# Reshaping an antibody interface against TusB

The target is the sulfurtransferase complex subunit TusB from Candidatus Manganitrophaceae bacterium: MNKKKTLHILKNKKDQTPLDFIKQIEGAQKIAIILIQNAVLMDLSVLKTQPLVLAEDPCVNIKTSHQKISYEEMLAMIFEYDAVVSW

The starting binder is an antibody Fv: VH: QVQLVESGPEMRKPGESLKISCKTSGYSLRRYLLAWVRQLPGKGLQWMGIILPSRGKTRYHPSVQGHVTMSTDSSLTTAYLQWSSLKASDTGIYYCARTDVDVPWLRVYGSWGQGTLVTVSS VL: DIQLTQSPDSLAVSLGERATINCKSSQSLLEIDNGKNDLAWYQHKSGQPPKLLFFWASTRASGVSDRFSGSGSGTDFTLTIDNLQAEDVALYYCQHSYDRIVNFGQGTKLEIK

The predicted pose of the binder on its target:
Amino acid sequence: MNKKKTLHILKNKKDQTPLDFIKQIEGAQKIAIILIQNAVLMDLSVLKTQPLVLAEDPCVNIKTSHQKISYEEMLAMIFEYDAVVSW
Amino acid sequence: QVQLVESGPEMRKPGESLKISCKTSGYSLRRYLLAWVRQLPGKGLQWMGIILPSRGKTRYHPSVQGHVTMSTDSSLTTAYLQWSSLKASDTGIYYCARTDVDVPWLRVYGSWGQGTLVTVSS
Amino acid sequence: DIQLTQSPDSLAVSLGERATINCKSSQSLLEIDNGKNDLAWYQHKSGQPPKLLFFWASTRASGVSDRFSGSGSGTDFTLTIDNLQAEDVALYYCQHSYDRIVNFGQGTKLEIK
């Protein structure tokens, strides 16, 4: 049996609540993190899980060390994951 | 303006095949999940399943798994629902529905087609 | 598999009065991580497609009258329609969005008394 996969979508760089929650569960659960909107600027260095950054406009160069994904790739993850938690 | 326009009413006999369509405009089919929802006589709404149009991936409600097929055209402007062998119990109204524009990651449906009446009788 | 049970199955309410429709889930729809309930409400008028009224139990969808409100948490949810109008005659459905397999409640028929 596969463990429940949870996709976390973070939208607001000023909301630190998701980081506290994810830090507690990231070793025990299969999770993924997508940063969208102004959360793409968020500092997630406290976490072991590496986030994905939504890059909707290919003409906009988002400065990040994290893997960028397209909207279509994000939609595919939304389709596949057992739960989607938006913050 | 977002529109989902479904094909017209259909009359069939049990055992016949049928393919109905949902033509989309005003948005890209690639950017949203699309569901089919039906209403059978004397029953409420029933979610039938969902398609990821860009990858052609589908997930069916167990009550219709193996009985229907969801698909899209190669240009990603039209979604389809089809049966290889209709039953009288398939009589009902069939809606296509798109995930909501404000919360596309939730499995809630903000845009709907007008419905296709499918009648299956001897 | 999450089951939704609505009550009553039908009700008749006088114009200008309040209608109350309940939805009970077989398990909690509260996502503890974000504090939101994965419950939606729809209005389905004869001859029209369903219309999304609420998501997250209490968040109003675009174009929905202030006379409607959604409330509840966990397993128990309520749709309330104040100052009932003739155009509110419809079937009303709750829907969970908690799992990959989606279910609707059985529906509640609202009529004018």

Binder residues are marked HC (heavy chain) or LC (light chain) and numbered sequentially along each chain, not by an antibody scheme.

The site centers on a TusB helix running from Tyr71 to Glu80. Its hydrophobic face, formed by Leu75, Ala76, Ile78 and Phe79, is flanked by acidic Glu72 and Glu80 and meets the HC loops. Nearby, the target strand from Val84 to Ser86 meets CDR-H3 and CDR-L1.

All structures and outcomes here are computed predictions, with no experimental confirmation. Each design is built on and compared with the baseline, the best design so far.

## 1. HC R107Y

Variant HC R107Y is predicted to behave as a binder equivalent to the baseline. In CDR-H3, HC Arg107 hydrogen-bonds to the target backbone at Ile78 and Tyr81, whereas tyrosine only grazes Ile78 and Phe79. Those bonds appear dispensable, and the starting design remains the baseline.

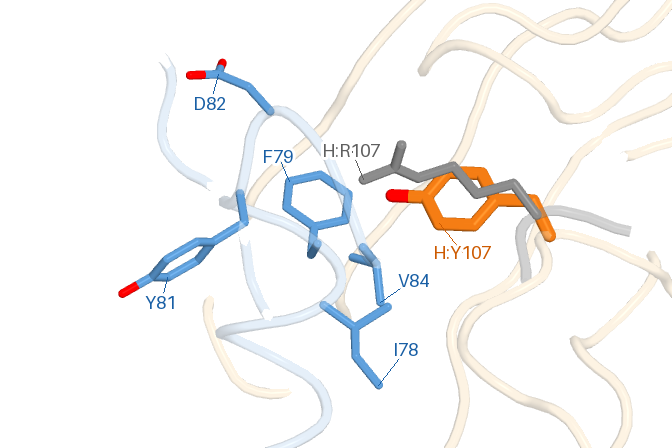
HC R107Y beside target Ile78, Phe79 and Tyr81, with the old side chain gray, the new one orange and target residues blue. Only one of the repeated predictions is pictured each time, with dashes for its possible hydrogen bonds; the text follows the consensus of the predictions, so the two can differ.

## 2. HC R107T

There is reason to expect that HC R107T makes binding neither stronger nor weaker. The short threonine makes no lasting target contact, and LC Arg100 trades its salt bridge with target Asp82 for a hydrogen bond to the Tyr81 backbone. Again HC position 107 seems to contribute little, and the replacement is set aside.

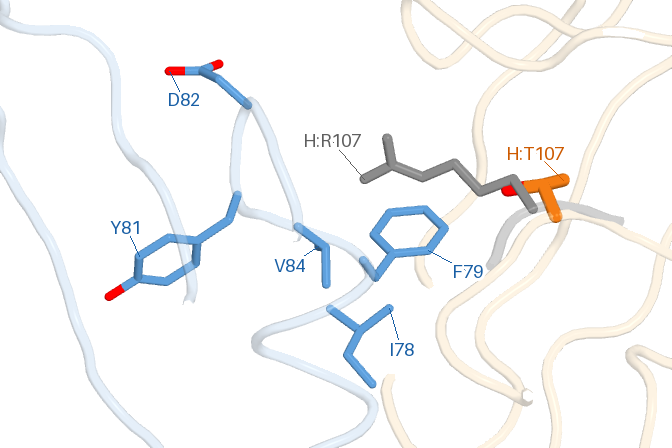
HC R107T beside target Ile78, Tyr81 and Asp82.

## 3. HC L33F

It would seem that HC L33F leaves predicted affinity higher. In CDR-H1, HC Leu33 rests against target Leu75 and Phe79, and phenylalanine reaches Ile78 as well. The larger ring plausibly covers this hydrophobic face more fully.

Other contacts shift too. HC Val101 gains packing and a backbone hydrogen bond with target Tyr71, while HC Arg31 loses its own backbone bond to that residue. This design becomes the baseline.

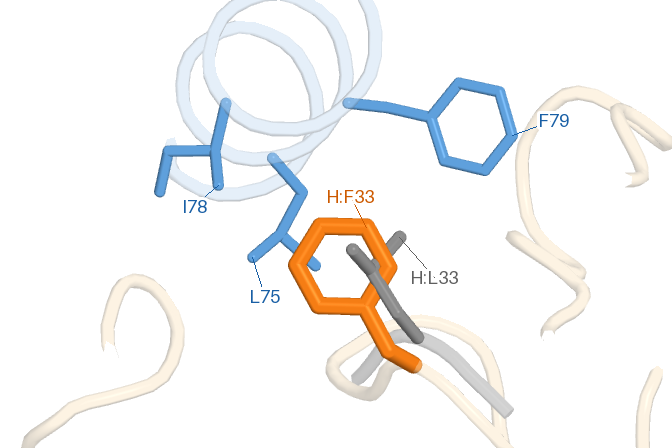
HC L33F with target Leu75, Ile78 and Phe79.

## 4. HC W105A

Variant HC W105A is modelled as binding about as well as the baseline. HC Trp105, in CDR-H3, lies against target Ile9, Ile36, Ile78 and Val84 and hydrogen-bonds to Ser86. Alanine retains only Val84. The contacts do not explain why so large a loss is tolerated. Tryptophan stays.

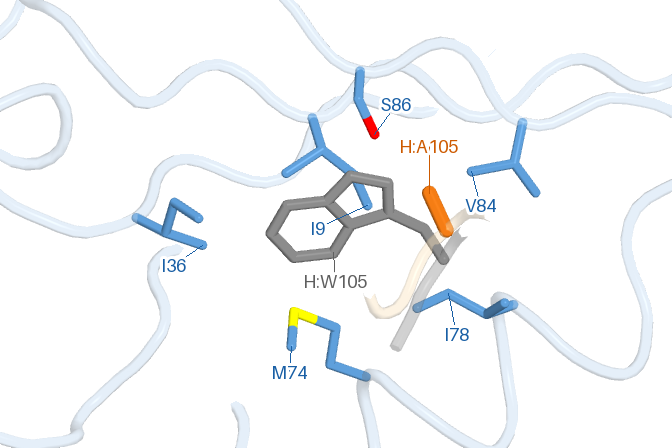
HC W105A among target Ile9, Ile36, Ile78, Val84 and Ser86.

## 5. HC P104R

HC P104R is expected to make binding neither stronger nor weaker. The proline ring in CDR-H3 sits against target Leu75 and Ile78, while arginine finds no stable partner. HC Phe33 covers the same two residues, which may soften the loss. The baseline is unchanged.

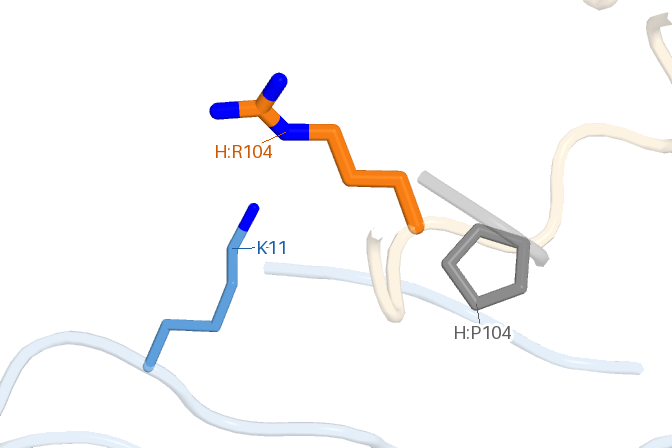
HC P104R near target Lys11, with the old binder laid onto the new pose.

## 6. HC R30T

It would seem that HC R30T leaves computed affinity lower. HC Arg30, in CDR-H1, forms a salt bridge with target Glu72, whereas the short, neutral threonine only brushes Glu72 and Leu75. Losing the charge pair is the likely cost, so arginine stays.

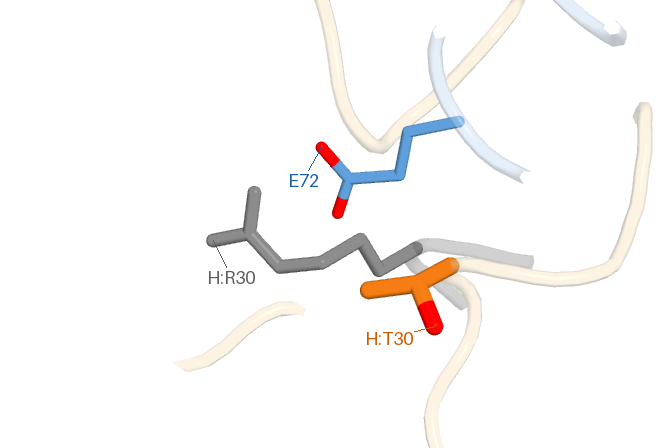
HC R30T beside target Glu72.

## 7. HC T58N and HC V101Q

The variant with HC T58N and HC V101Q is predicted to be a compromised binder. HC position 58, in CDR-H2, skims target Phe79 with either side chain. HC Gln101 loses both the packing and the backbone hydrogen bond that valine makes with target Tyr71, and HC Pro104 loses its hold on the helix. This points toward CDR-H3, although neither replacement is tested alone. Both are dropped.

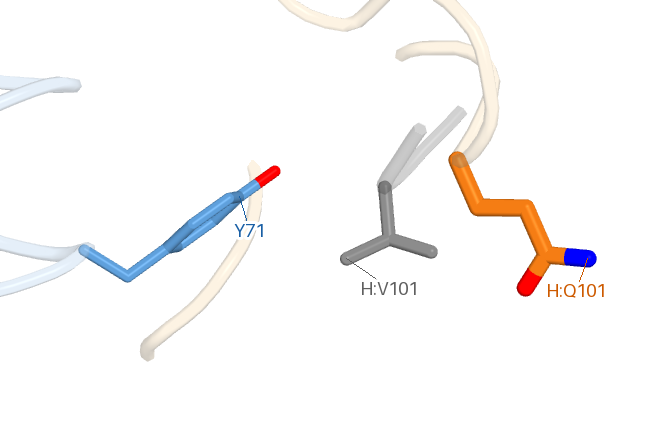
HC V101Q beside target Tyr71.

## 8. HC Y32S and HC R59K

There is reason to expect that HC Y32S with HC R59K leaves binding much the same. In CDR-H1, HC position 32 has only a glancing contact with target Leu75 either way. In CDR-H2, HC Lys59 still leans on target Phe79 but lacks arginine's hydrogen bond to its backbone, which seems inessential here. Neither replacement is kept.

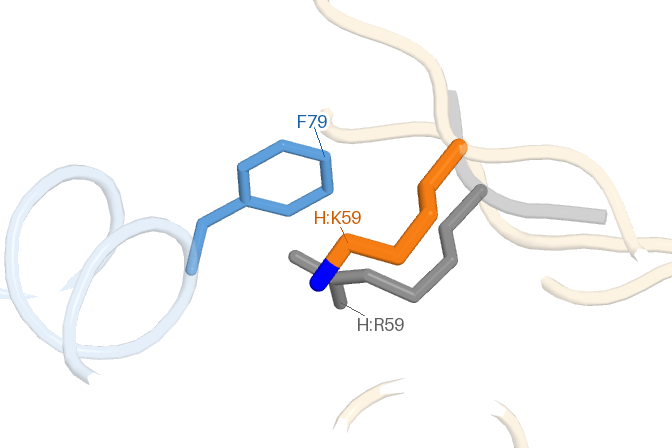
HC R59K beside target Phe79.

## 9. HC V101E

HC V101E appears to leave predicted affinity higher. Glutamate gives up valine's packing against target Tyr71 but keeps the backbone hydrogen bond, which the similarly sized glutamine loses in design 7. No new salt bridge appears, so the contacts leave the gain unexplained. HC Glu101 joins the baseline.

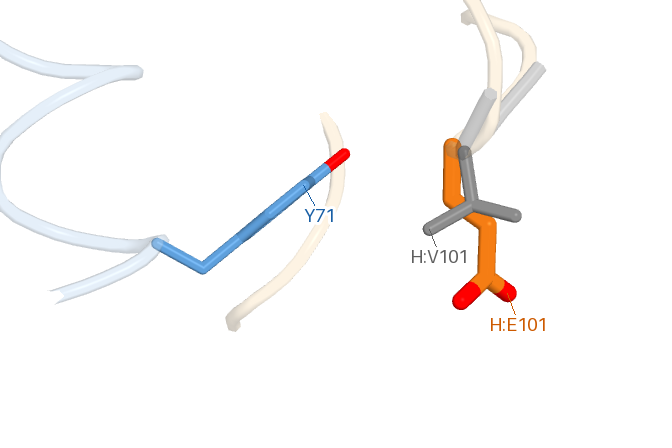
HC V101E beside target Tyr71.

## 10. HC K57V

Variant HC K57V is computed to bind on a par with the baseline. Valine preserves this CDR-H2 position's contact with target Phe79 but cannot form lysine's salt bridge to Glu80. Compared with design 6, this suggests that salt bridges along one helix can differ in value. Lysine stays.

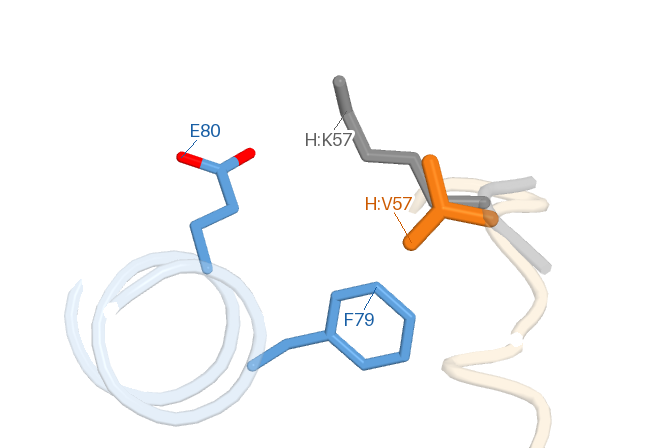
HC K57V with target Phe79 and Glu80.

## 11. HC L52P

There is reason to expect that HC L52P makes binding far weaker. HC Leu52, in CDR-H2, nestles against target Leu75, Ala76 and Phe79. With proline the antibody cannot be placed reliably, so its new contacts are unknown. Proline has less reach and restricts the backbone, so it may both remove packing and distort the loop. Leucine stays.

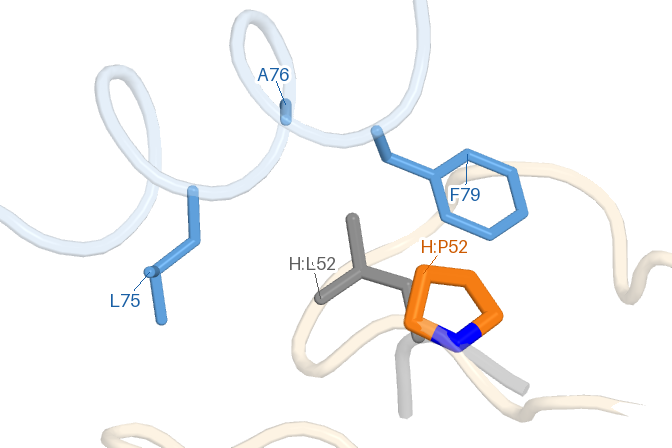
HC L52P with target Leu75, Ala76 and Phe79.

## 12. HC R107G and LC D33E

It would seem that HC R107G with LC D33E leaves modelled affinity higher. Glycine gives up arginine's hydrogen bond to the target backbone at Ile78. In CDR-L1, LC Asp33 contacts only target Trp87, whereas the longer glutamate also reaches Phe21 and Val85, as LC Glu31 eases off Val85.

The added reach is a plausible source of the gain, but the pair cannot be separated. Both replacements enter the baseline.

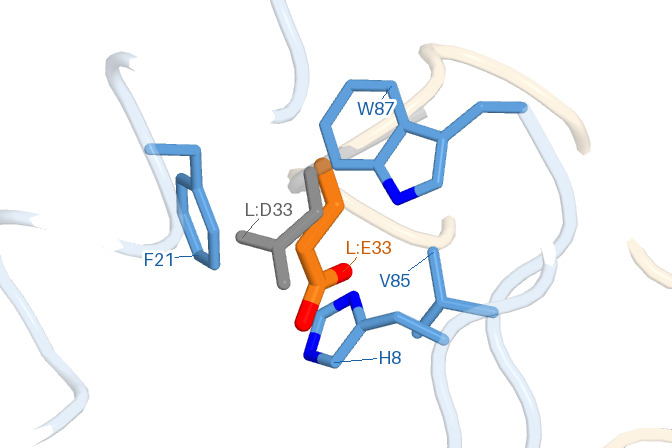
LC D33E among target His8, Phe21, Val85 and Trp87.

## 13. HC T99V and LC E31Q

The variant with HC T99V and LC E31Q is predicted to be a severely compromised binder. LC Gln31 turns a marginal contact into packing against target Val85 and a hydrogen bond to the Val84 backbone. HC position 99 makes no lasting target contact as either residue.

Elsewhere, HC Glu101 loses its bond to target Tyr71, and HC Pro104 loses Leu75 and Ile78. A disturbed CDR-H3 may outweigh the local gains, though either replacement could be responsible. Both are dropped.

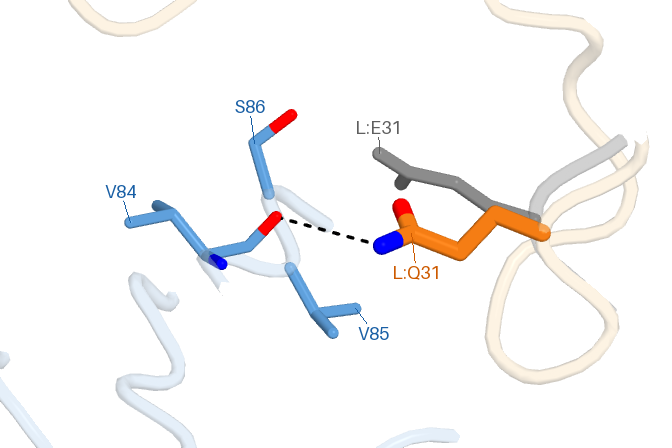
LC E31Q with target Val84, Val85 and Ser86.

## 14. HC G107W

HC G107W is expected to make binding neither stronger nor weaker. Tryptophan adds packing against target Phe79 where glycine has none, and LC Arg100 gains contact with target Asp82. As in designs 1 and 2, this position seems largely indifferent to its side chain. Glycine stays.

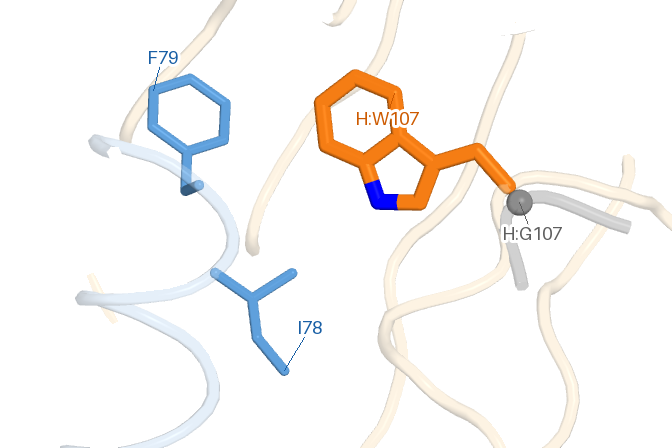
HC G107W beside target Ile78 and Phe79.

## 15. HC R31K and HC L52P

It would seem that HC R31K with HC L52P leaves predicted affinity far lower. In the baseline, HC Arg31 of CDR-H1 pairs with target Glu56 and rests on Tyr71, while HC Leu52 covers the hydrophobic face. The variant yields no trustworthy pose. Proline alone has this effect in design 11, so nothing can be concluded about lysine. Neither is kept.

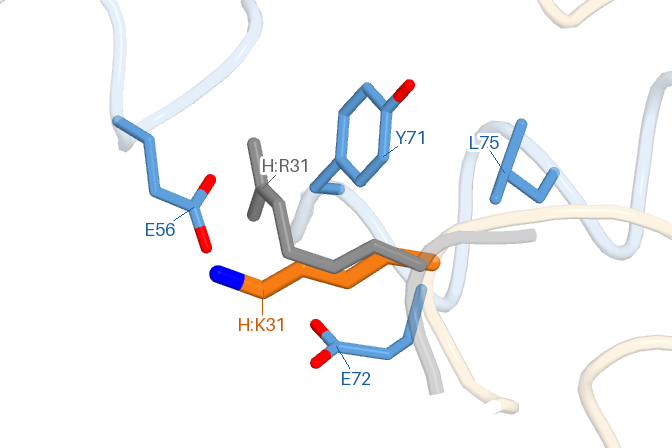
HC R31K with target Glu56, Tyr71, Glu72 and Leu75.

## 16. HC F33L

Variant HC F33L is modelled as a weaker binder. Restoring leucine keeps the contacts with target Leu75 and Phe79 but loses Ile78, with no other contact changing. This supports the inference from design 3 that the ring's wider coverage matters. Phenylalanine stays.

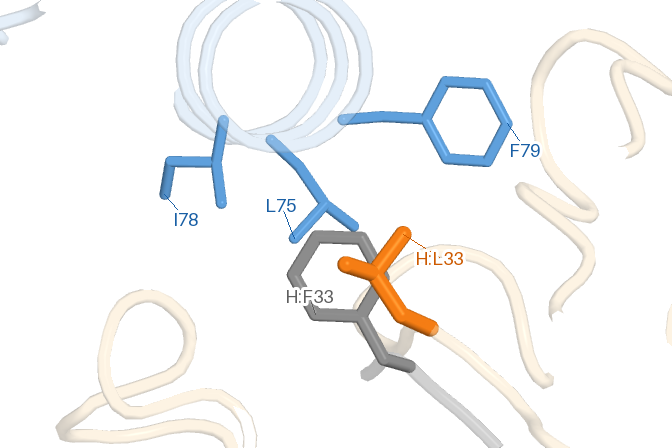
HC F33L with target Leu75, Ile78 and Phe79.

## 17. HC R30H and LC N34M

There is reason to expect that HC R30H with LC N34M makes binding weaker. Histidine, usually uncharged, still touches target Glu72 but forms no salt bridge. In CDR-L1, methionine lies along target Val85, Ser86 and Trp87 but lacks asparagine's hydrogen bond to the Ser86 backbone. The lost charge pair echoes design 6, though either replacement may contribute. Both are dropped.

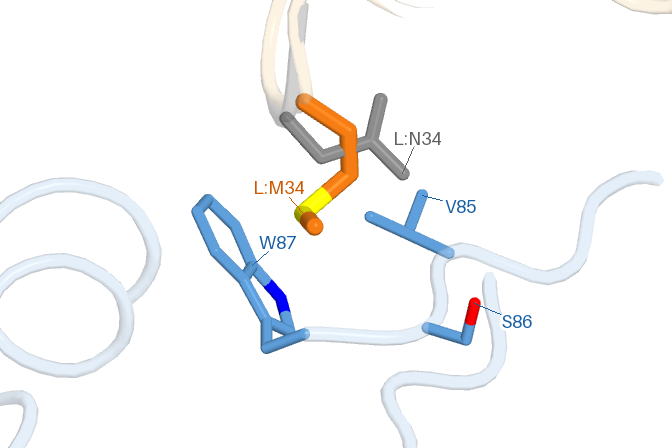
LC N34M with target Val85, Ser86 and Trp87.

## The final design

The best design overall is design 12: VH: QVQLVESGPEMRKPGESLKISCKTSGYSLRRYFLAWVRQLPGKGLQWMGIILPSRGKTRYHPSVQGHVTMSTDSSLTTAYLQWSSLKASDTGIYYCARTDEDVPWLGVYGSWGQGTLVTVSS VL: DIQLTQSPDSLAVSLGERATINCKSSQSLLEIENGKNDLAWYQHKSGQPPKLLFFWASTRASGVSDRFSGSGSGTDFTLTIDNLQAEDVALYYCQHSYDRIVNFGQGTKLEIK

It carries HC L33F, HC V101E, HC R107G and LC D33E. It is predicted to bind far better than the starting antibody, with moderate confidence in the modelled interface.

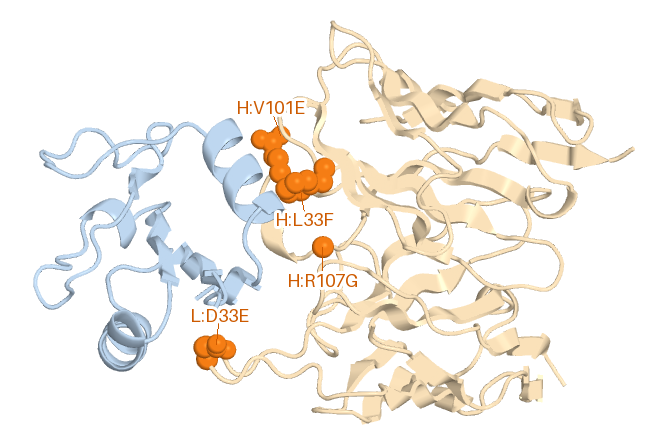
The whole final complex, with the target pale blue, the binder pale orange and side chains that differ from the start as orange spheres.

## What TusB wants from a binder

The predictions favor hydrophobic coverage of the target helix from Leu75 to Phe79, with phenylalanine at HC 33 and leucine at HC 52. They also favor a long, positive side chain, arginine, at HC 30 to pair with target Glu72.

Glutamate is preferred at HC 101, in a CDR-H3 that keeps its backbone hydrogen bond to target Tyr71. Near target Val85 to Trp87, glutamate at LC 33 and asparagine at LC 34 look suitable, though that evidence comes only from paired replacements.

The predictions argue against proline at HC 52, losing the charge at HC 30, and combinations that detach HC 101 from the target. HC positions 57, 104, 105 and 107 tolerate the replacements tried, so a contact gained or lost there is a poor guide to predicted affinity.